Target, a putative cupin superfamily sugar epimerase from Actinomycetes: MRSDDLIASLDLAPHPEGGCFRRVYTSPLSLGDRAAVTSIYYLMTSAQPEGRLHRNRSDILHYHLEGGPIDYLLLGPDGDLRHERLHADRRDLLVPGGCWKASRLPAGVTYALVAEVVTPGFDFADHEFGTEAALAGSPHLDELRPFLHP

Starting nanobody (VHH), numbered sequentially along the chain: QVQLVESGGGLVQTGDSLRLSCAASGRTFSDAVMGWFRQAPGKERELVAAISWNGSSTYYADFAKGRFTISRDNAKNMLYLRMSSLKPEDTAVYYCAALLAEIGPDRAELYNYWGQGTQVTVSS

The two are predicted to dock like this:
Amino acid sequence: MRSDDLIASLDLAPHPEGGCFRRVYTSPLSLGDRAAVTSIYYLMTSAQPEGRLHRNRSDILHYHLEGGPIDYLLLGPDGDLRHERLHADRRDLLVPGGCWKASRLPAGVTYALVAEVVTPGFDFADHEFGTEAALAGSPHLDELRPFLHP
Amino acid sequence: QVQLVESGGGLVQTGDSLRLSCAASGRTFSDAVMGWFRQAPGKERELVAAISWNGSSTYYADFAKGRFTISRDNAKNMLYLRMSSLKPEDTAVYYCAALLAEIGPDRAELYNYWGQGTQVTVSS
Repeated sequence: MRSDDLIASLDLAPHPEGGCFRRVYTSPLSLGDRAAVTSIYYLMTSAQPEGRLHRNRSDILHYHLEGGPIDYLLLGPDGDLRHERLHADRRDLLVPGGCWKASRLPAGVTYALVAEVVTPGFDFADHEFGTEAALAGSPHLDELRPFLHP
Repeated sequence: QVQLVESGGGLVQTGDSLRLSCAASGRTFSDAVMGWFRQAPGKERELVAAISWNGSSTYYADFAKGRFTISRDNAKNMLYLRMSSLKPEDTAVYYCAALLAEIGPDRAELYNYWGQGTQVTVSS
């Protein structure tokens, strides 16, 4: 219910793999062949409470705006897996470029609204989904497997 | 919210060139990744090419590399596909599509808006 109100008030579009989002800002300034920064709203809902594992060349700052907690699984280039939670007591998270990220709403949470700020700005050439092959040899593969893209 | 209209299809001979156009209406064209897809009879839609919102990145299917060029003009809300060295296997309905999500551009099911398509037929 509250998620429907957010979709309407923030003019969010459905994400094809779940949730809703909207591009909020694209900088007219450039950093190389990218916008200097882009940002979105991202609304995750219990209908699809998992974000698939992916990696971006750019840094992504996350800001928790509203709703329940959201969990992130972060696999760095050093192979270290971190678990981070965003909610009222911790509202910001930097995922550096090159880190794998998956996300999840905890059980019983109906939605979470996050702002994501990408710098240099988002481009699909910088985005890669996690696969079994991409994570071959990681000791964390079993934990990450539910988030892999087929 | 976004309407897409393709034009420029037709009957051509093997080796010919053809330029497809897609006119977009709506406020979000300049925020979208744009793609061209094609569908031959009895086949699934397949990506031909995609272009980022500002044109800085392009993606081409293997069969299109070196023969096809995607471009966009955000001031006119136009998307283009220049096709050269056409072959009979390029015969298909060609679709313009818009992708709003921040995701890889290669899967048809990820695209939010679609045109009605324009037929390209390449005779032997």

The structures and binding effects described here were computed, not measured.

## Round 1: Ser52Tyr + Thr58Trp

The main finding for Ser52Tyr + Thr58Trp was that it greatly weakened the predicted interaction with the target. In the binder's CDR2, Ser52 had hydrogen-bonded to target Asp123 and packed against target Phe124, which binder Thr58 only grazed. The variant could not be placed reliably, perhaps because the new aromatic rings crowded this patch. The starting sequence remained the working design.

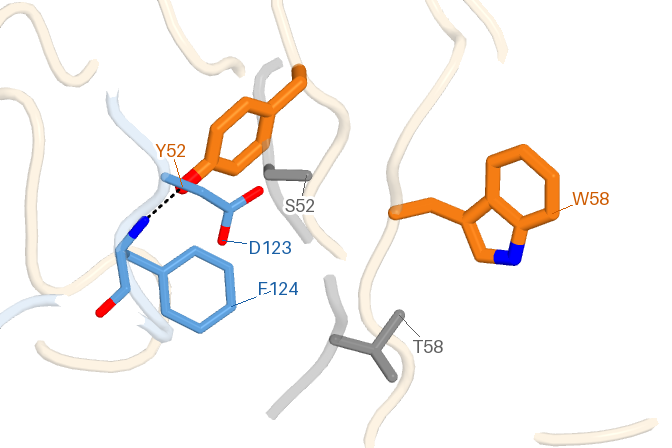
Ser52Tyr + Thr58Trp near target Asp123 and Phe124, with old side chains in gray, new ones in orange and target residues in blue. Here and below, any dashes link polar atoms that lie close in one sampled model; the text goes by what most predictions agree on, which may be fewer bonds.

## Round 2: Ser57Asn + Ala101His

Versus the working design, the Ser57Asn + Ala101His variant was predicted to be a much weaker binder and was discarded. CDR2 Ser57 had hydrogen-bonded to target Asp123 and touched Phe124, while CDR3 Ala101 lay against target His15, Pro16 and Phe21. No dependable binding mode emerged. Either larger side chain may have overfilled a snug site.

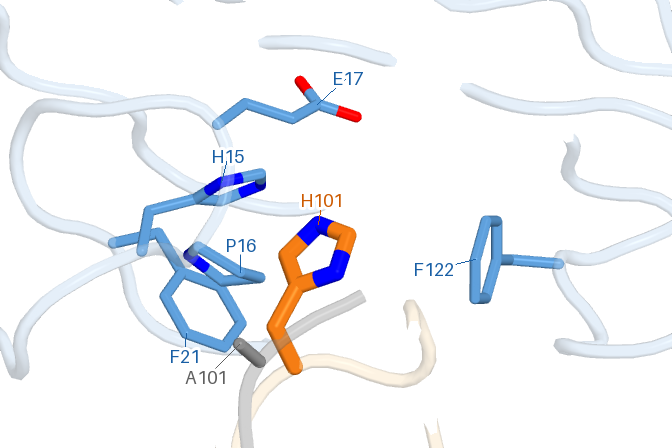
Ala101His with target His15, Pro16, Glu17, Phe21 and Phe122.

## Round 3: Ile51Leu + Ser52Tyr

With Ile51Leu + Ser52Tyr introduced, the computed affinity fell, and neither CDR2 mutation was kept. Binder Ile51 had only brushed target Phe124. The variant's position on the target was uncertain, but losing the serine's hydrogen bond to target Asp123 was a plausible cause shared with round 1.

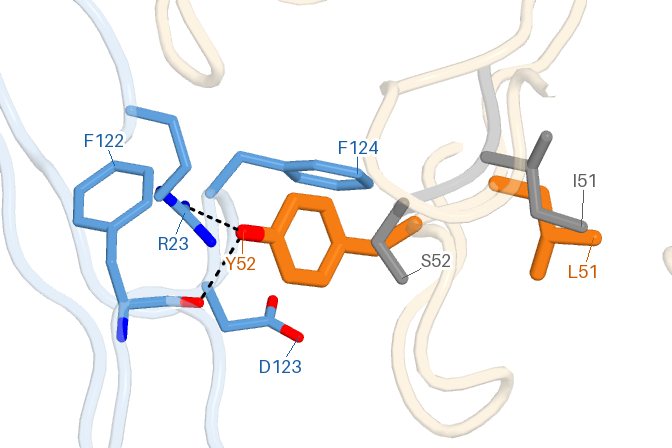
Ile51Leu + Ser52Tyr beside target Arg23, Phe122, Asp123 and Phe124.

## Round 4: Asp31Thr + Pro105Ser

The Asp31Thr + Pro105Ser pair sharply weakened the modelled interaction and was dropped. CDR1 Asp31 had made marginal contact with target Thr26, whereas CDR3 Pro105 rested on target Phe124. The new contacts could not be assigned. Replacing proline may have removed nonpolar packing and loosened the loop, although the two mutations were not separated.

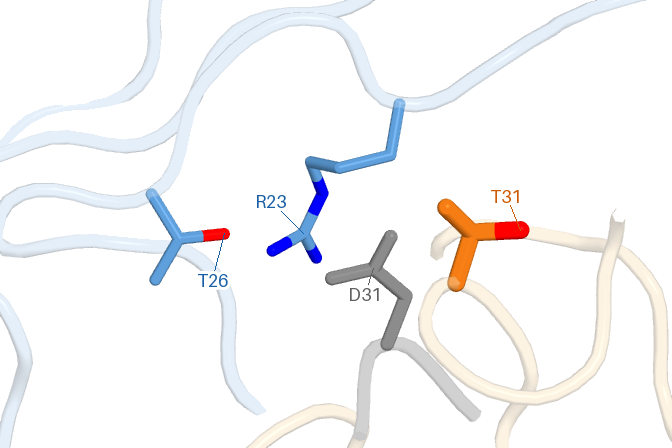
Asp31Thr near target Arg23 and Thr26.

## Round 5: Glu102Phe + Asn112Trp

Compared with the working design, Glu102Phe + Asn112Trp was expected to bind far more weakly and was set aside. In CDR3, Glu102 had formed a salt bridge with target Arg23 and packed against Ile40 and Phe122, while binder Asn112 hydrogen-bonded to the backbone of target Pro14. No credible complex was obtained. Phenylalanine cannot supply the negative charge that paired with the arginine, which may account for part of the loss.

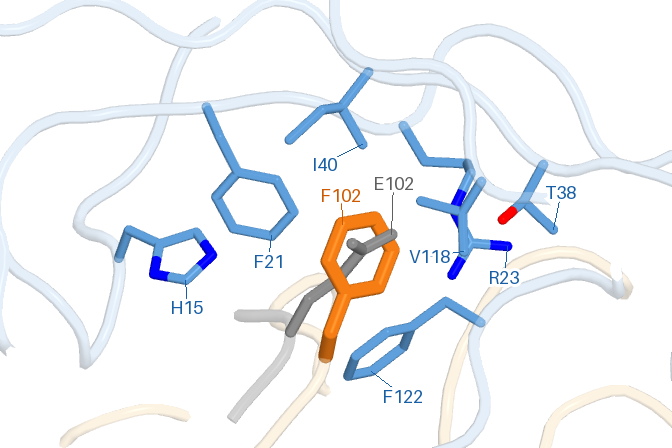
Glu102Phe among target residues including Phe21, Arg23, Ile40 and Phe122.

## Round 6: Asn54Ser + Tyr59Ala

With Asn54Ser + Tyr59Ala introduced, the predicted affinity rose, and this variant became the working design. In CDR2, Ser54 skimmed target Asp33 and Asp123, as the asparagine had. Binder Tyr59 had packed against target Phe124, which the alanine scarcely reached. These contacts did not explain the gain, though smaller side chains may have let the loop settle more easily.

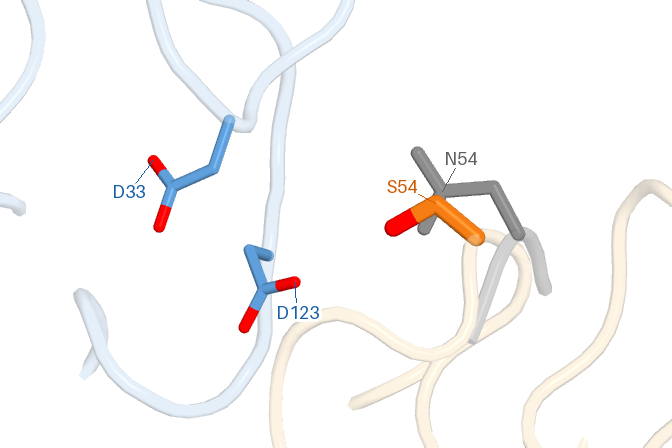
Asn54Ser beside target Asp33 and Asp123.

## Round 7: Ser56Pro + Ala101Arg

The effect of Ser56Pro + Ala101Arg was a much weaker computed interaction, so the working design stood. CDR2 Ser56 had hydrogen-bonded to target Arg34, Asp123 and the Asp33 backbone, and binder Ala101 had contacted target Pro16 and Phe21. The variant had no well-defined placement. Proline lacks serine's hydroxyl and backbone NH, and arginine, like histidine earlier, may have been too bulky for position 101.

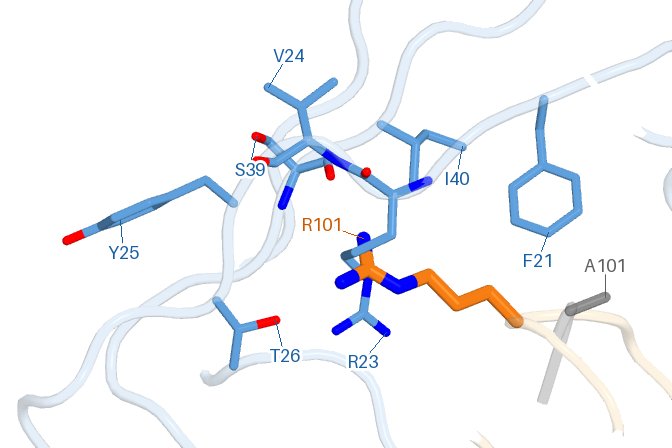
Ala101Arg, with the variant overlaid on the earlier design's pose, near target Phe21, Arg23, Tyr25, Thr26 and Ile40.

## Round 8: Ser52Phe + Pro105Ile

Versus the working design, the Ser52Phe + Pro105Ile variant was predicted to be the weaker binder and was not retained. Binder Phe52 packed against target Phe122, Asp123 and Phe124 but lacked the serine's hydrogen bond. Binder Ile105 met target Phe124, as proline had. Elsewhere, binder Ile103 gained contact with target His15, while binder Trp53 lost target Ala35 and binder Ser56 lost target Asp33. The added packing apparently did not offset the disturbance to CDR2.

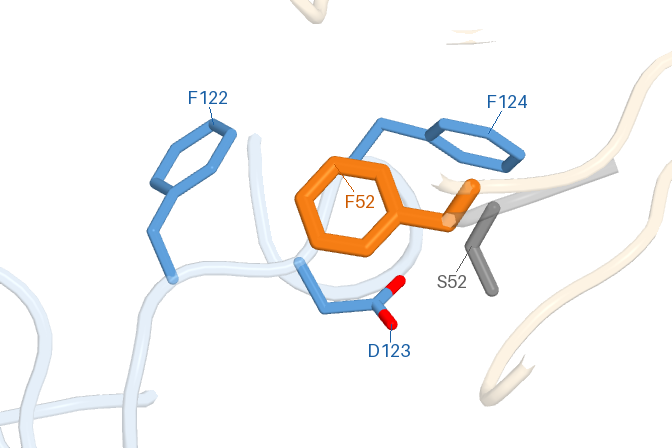
Ser52Phe with target Phe122, Asp123 and Phe124.

## Round 9: Val33Leu + Leu110Ile

With Val33Leu + Leu110Ile in place, the modelled affinity fell steeply, and the pair was rejected. CDR1 Val33 had packed against target Phe124, and CDR3 Leu110 against target Pro16. No trustworthy arrangement was found for the variant. Both mutations preserved hydrophobic character, suggesting that size or branching mattered at one or both sites.

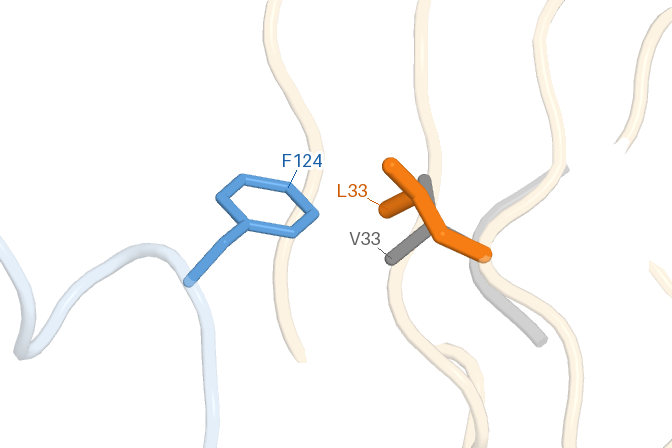
Val33Leu beside target Phe124, with the variant superimposed on the earlier design's pose.

## Round 10: Ser56Asn + Leu110Phe

The Ser56Asn + Leu110Phe pair strengthened the predicted interaction, and both mutations entered the working design. Binder Phe110 kept leucine's contact with target Pro16 and also reached Phe129 and His149. Binder Asn56 retained only the hydrogen bond to the target Asp33 backbone. Binder Ala101 gained packing against target His15, but binder Ser52 and Arg107 lost hydrogen bonds to target Asp123 and His149, respectively. The broader aromatic contact may have outweighed these polar losses, although neither mutation was tested alone.

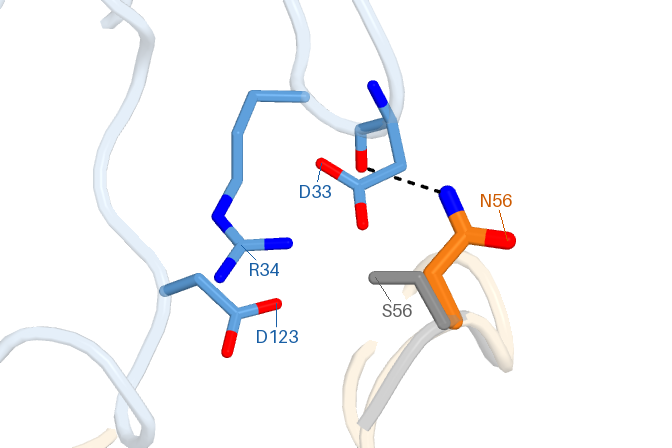
Ser56Asn near target Asp33, Arg34 and Asp123.

## Round 11: Ile103Val + Asn112Gly

Relative to the working design, Ile103Val + Asn112Gly was expected to bind more weakly and was discarded. In CDR3, Val103 still touched target Pro16, Glu17, His127 and Phe129, but lost the longer isoleucine's contacts with target His15 and Phe122. Binder Asn112 had by then only grazed target Pro14, and glycine made no persistent contact. Binder Gly104 gained a backbone hydrogen bond to target His127, and binder Arg107 regained its bond to target His149. Reduced packing or greater loop flexibility may have cost more than these bonds returned.

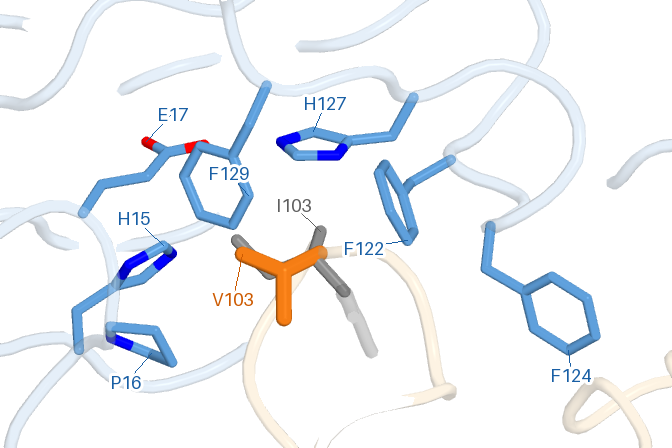
Ile103Val among target residues including His15, Pro16, Phe122, His127 and Phe129.

## Round 12: Trp53Asp

With Trp53Asp introduced, the computed affinity rose, and the mutation was carried forward. This CDR2 tryptophan had lain against target Thr26 and Ala35, whereas aspartate formed a salt bridge with target Arg23. Binder Ser52 recovered its hydrogen bond to target Asp123, and binder Arg107 its bond and packing with target His149, though binder Ile103 lost contact with target Phe122 and His127. The gain belonged to this single mutation, probably because an acid complemented the nearby arginine better than a bulky ring did.

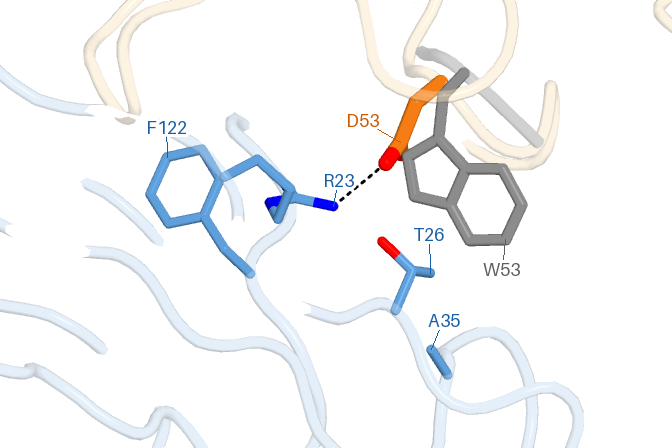
Trp53Asp with target Arg23, Thr26, Ala35 and Phe122.

## Round 13: Leu100Ile

The finding for Leu100Ile was that it weakened the modelled interaction, so leucine stayed. Both side chains packed against target Phe21 from CDR3, leaving the loss unexplained by contacts. Isoleucine branches closer to the backbone and may have suited the loop's shape less well.

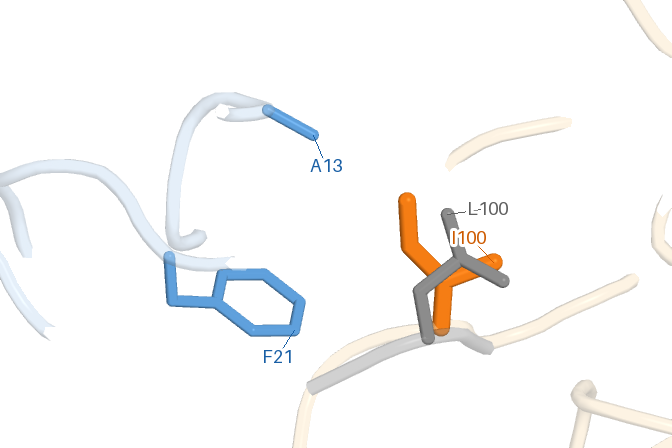
Leu100Ile beside target Ala13 and Phe21.

## Round 14: Asp31Ile

Versus the working design, the Asp31Ile variant was predicted to bind about equally well and was not adopted. Binder Asp31 had come to pack against target Arg23 and hydrogen-bond to Thr26. Isoleucine kept only the packing, suggesting that neither the charge nor the bond was essential.

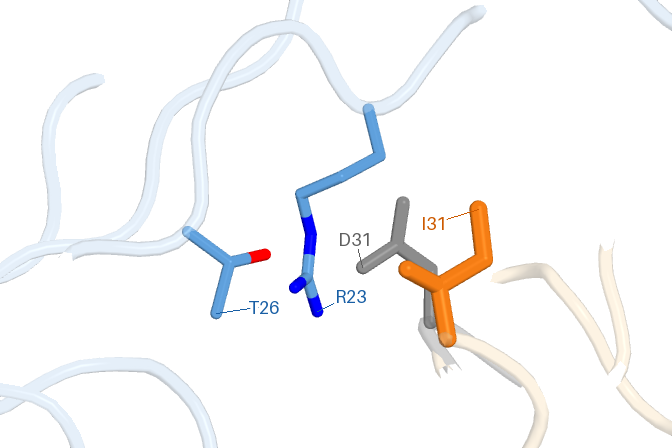
Asp31Ile near target Arg23 and Thr26.

## Round 15: Ile51Leu + Phe110Ile

With Ile51Leu + Phe110Ile introduced, the predicted affinity fell sharply, and the working design was unchanged. Binder position 51 remained at the fringe of target Phe124. Binder Phe110 had spanned target Pro16 and Phe129, but isoleucine reached only Pro16. Losing the aromatic contact was the likelier cause, although an effect of Ile51Leu could not be excluded.

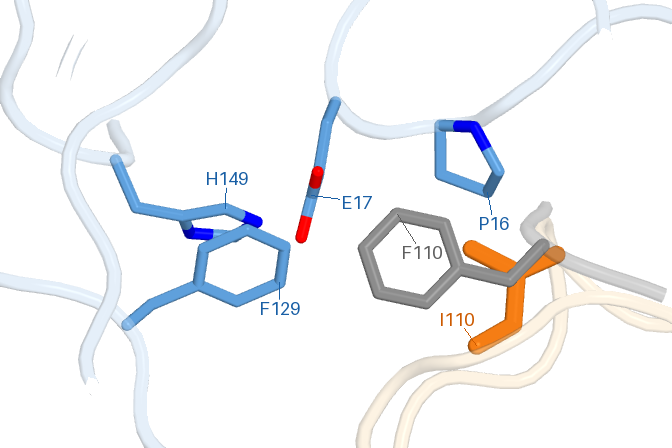
Phe110Ile with target Pro16, Glu17, Phe129 and His149.

## Final design and target preferences

The best design was that of round 12, carrying Trp53Asp + Asn54Ser + Ser56Asn + Tyr59Ala + Leu110Phe. It was predicted to bind far better than the starting nanobody, with a confidently modelled interface.

Final sequence: QVQLVESGGGLVQTGDSLRLSCAASGRTFSDAVMGWFRQAPGKERELVAAISDSGNSTAYADFAKGRFTISRDNAKNMLYLRMSSLKPEDTAVYYCAALLAEIGPDRAEFYNYWGQGTQVTVSS

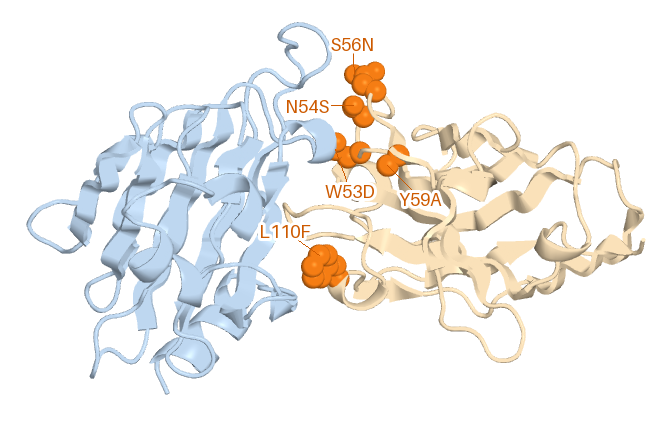
The final complex, with the target in pale blue, the binder in pale orange and side chains that differ from the start as orange spheres.

The predictions favored compact binder residues around target Phe124, namely Val33, Ala50, Ser52, Ser57, Ala59 and Pro105, with both serines hydrogen-bonding to target Asp123. Nearby, a polar side chain at binder position 56 suited the target Asp33 backbone. Target Arg23 was best met by acids at binder positions 53 and 102, with the clearest evidence for Asp53. The target surface formed by Pro16, Phe21 and Phe129 favored closely fitted hydrophobic residues in CDR3: leucine at 100, a small alanine at 101, isoleucine at 103 and an aromatic ring at 110. Binder position 31 accepted either aspartate or isoleucine.

The predictions argued against isoleucine at binder position 100. On the less direct evidence of paired mutations, they also disfavored enlarging binder residues 33, 52, 57 or 101, placing proline at 56, shortening Ile103, replacing Pro105, and removing the charge at 102 or the ring at 110.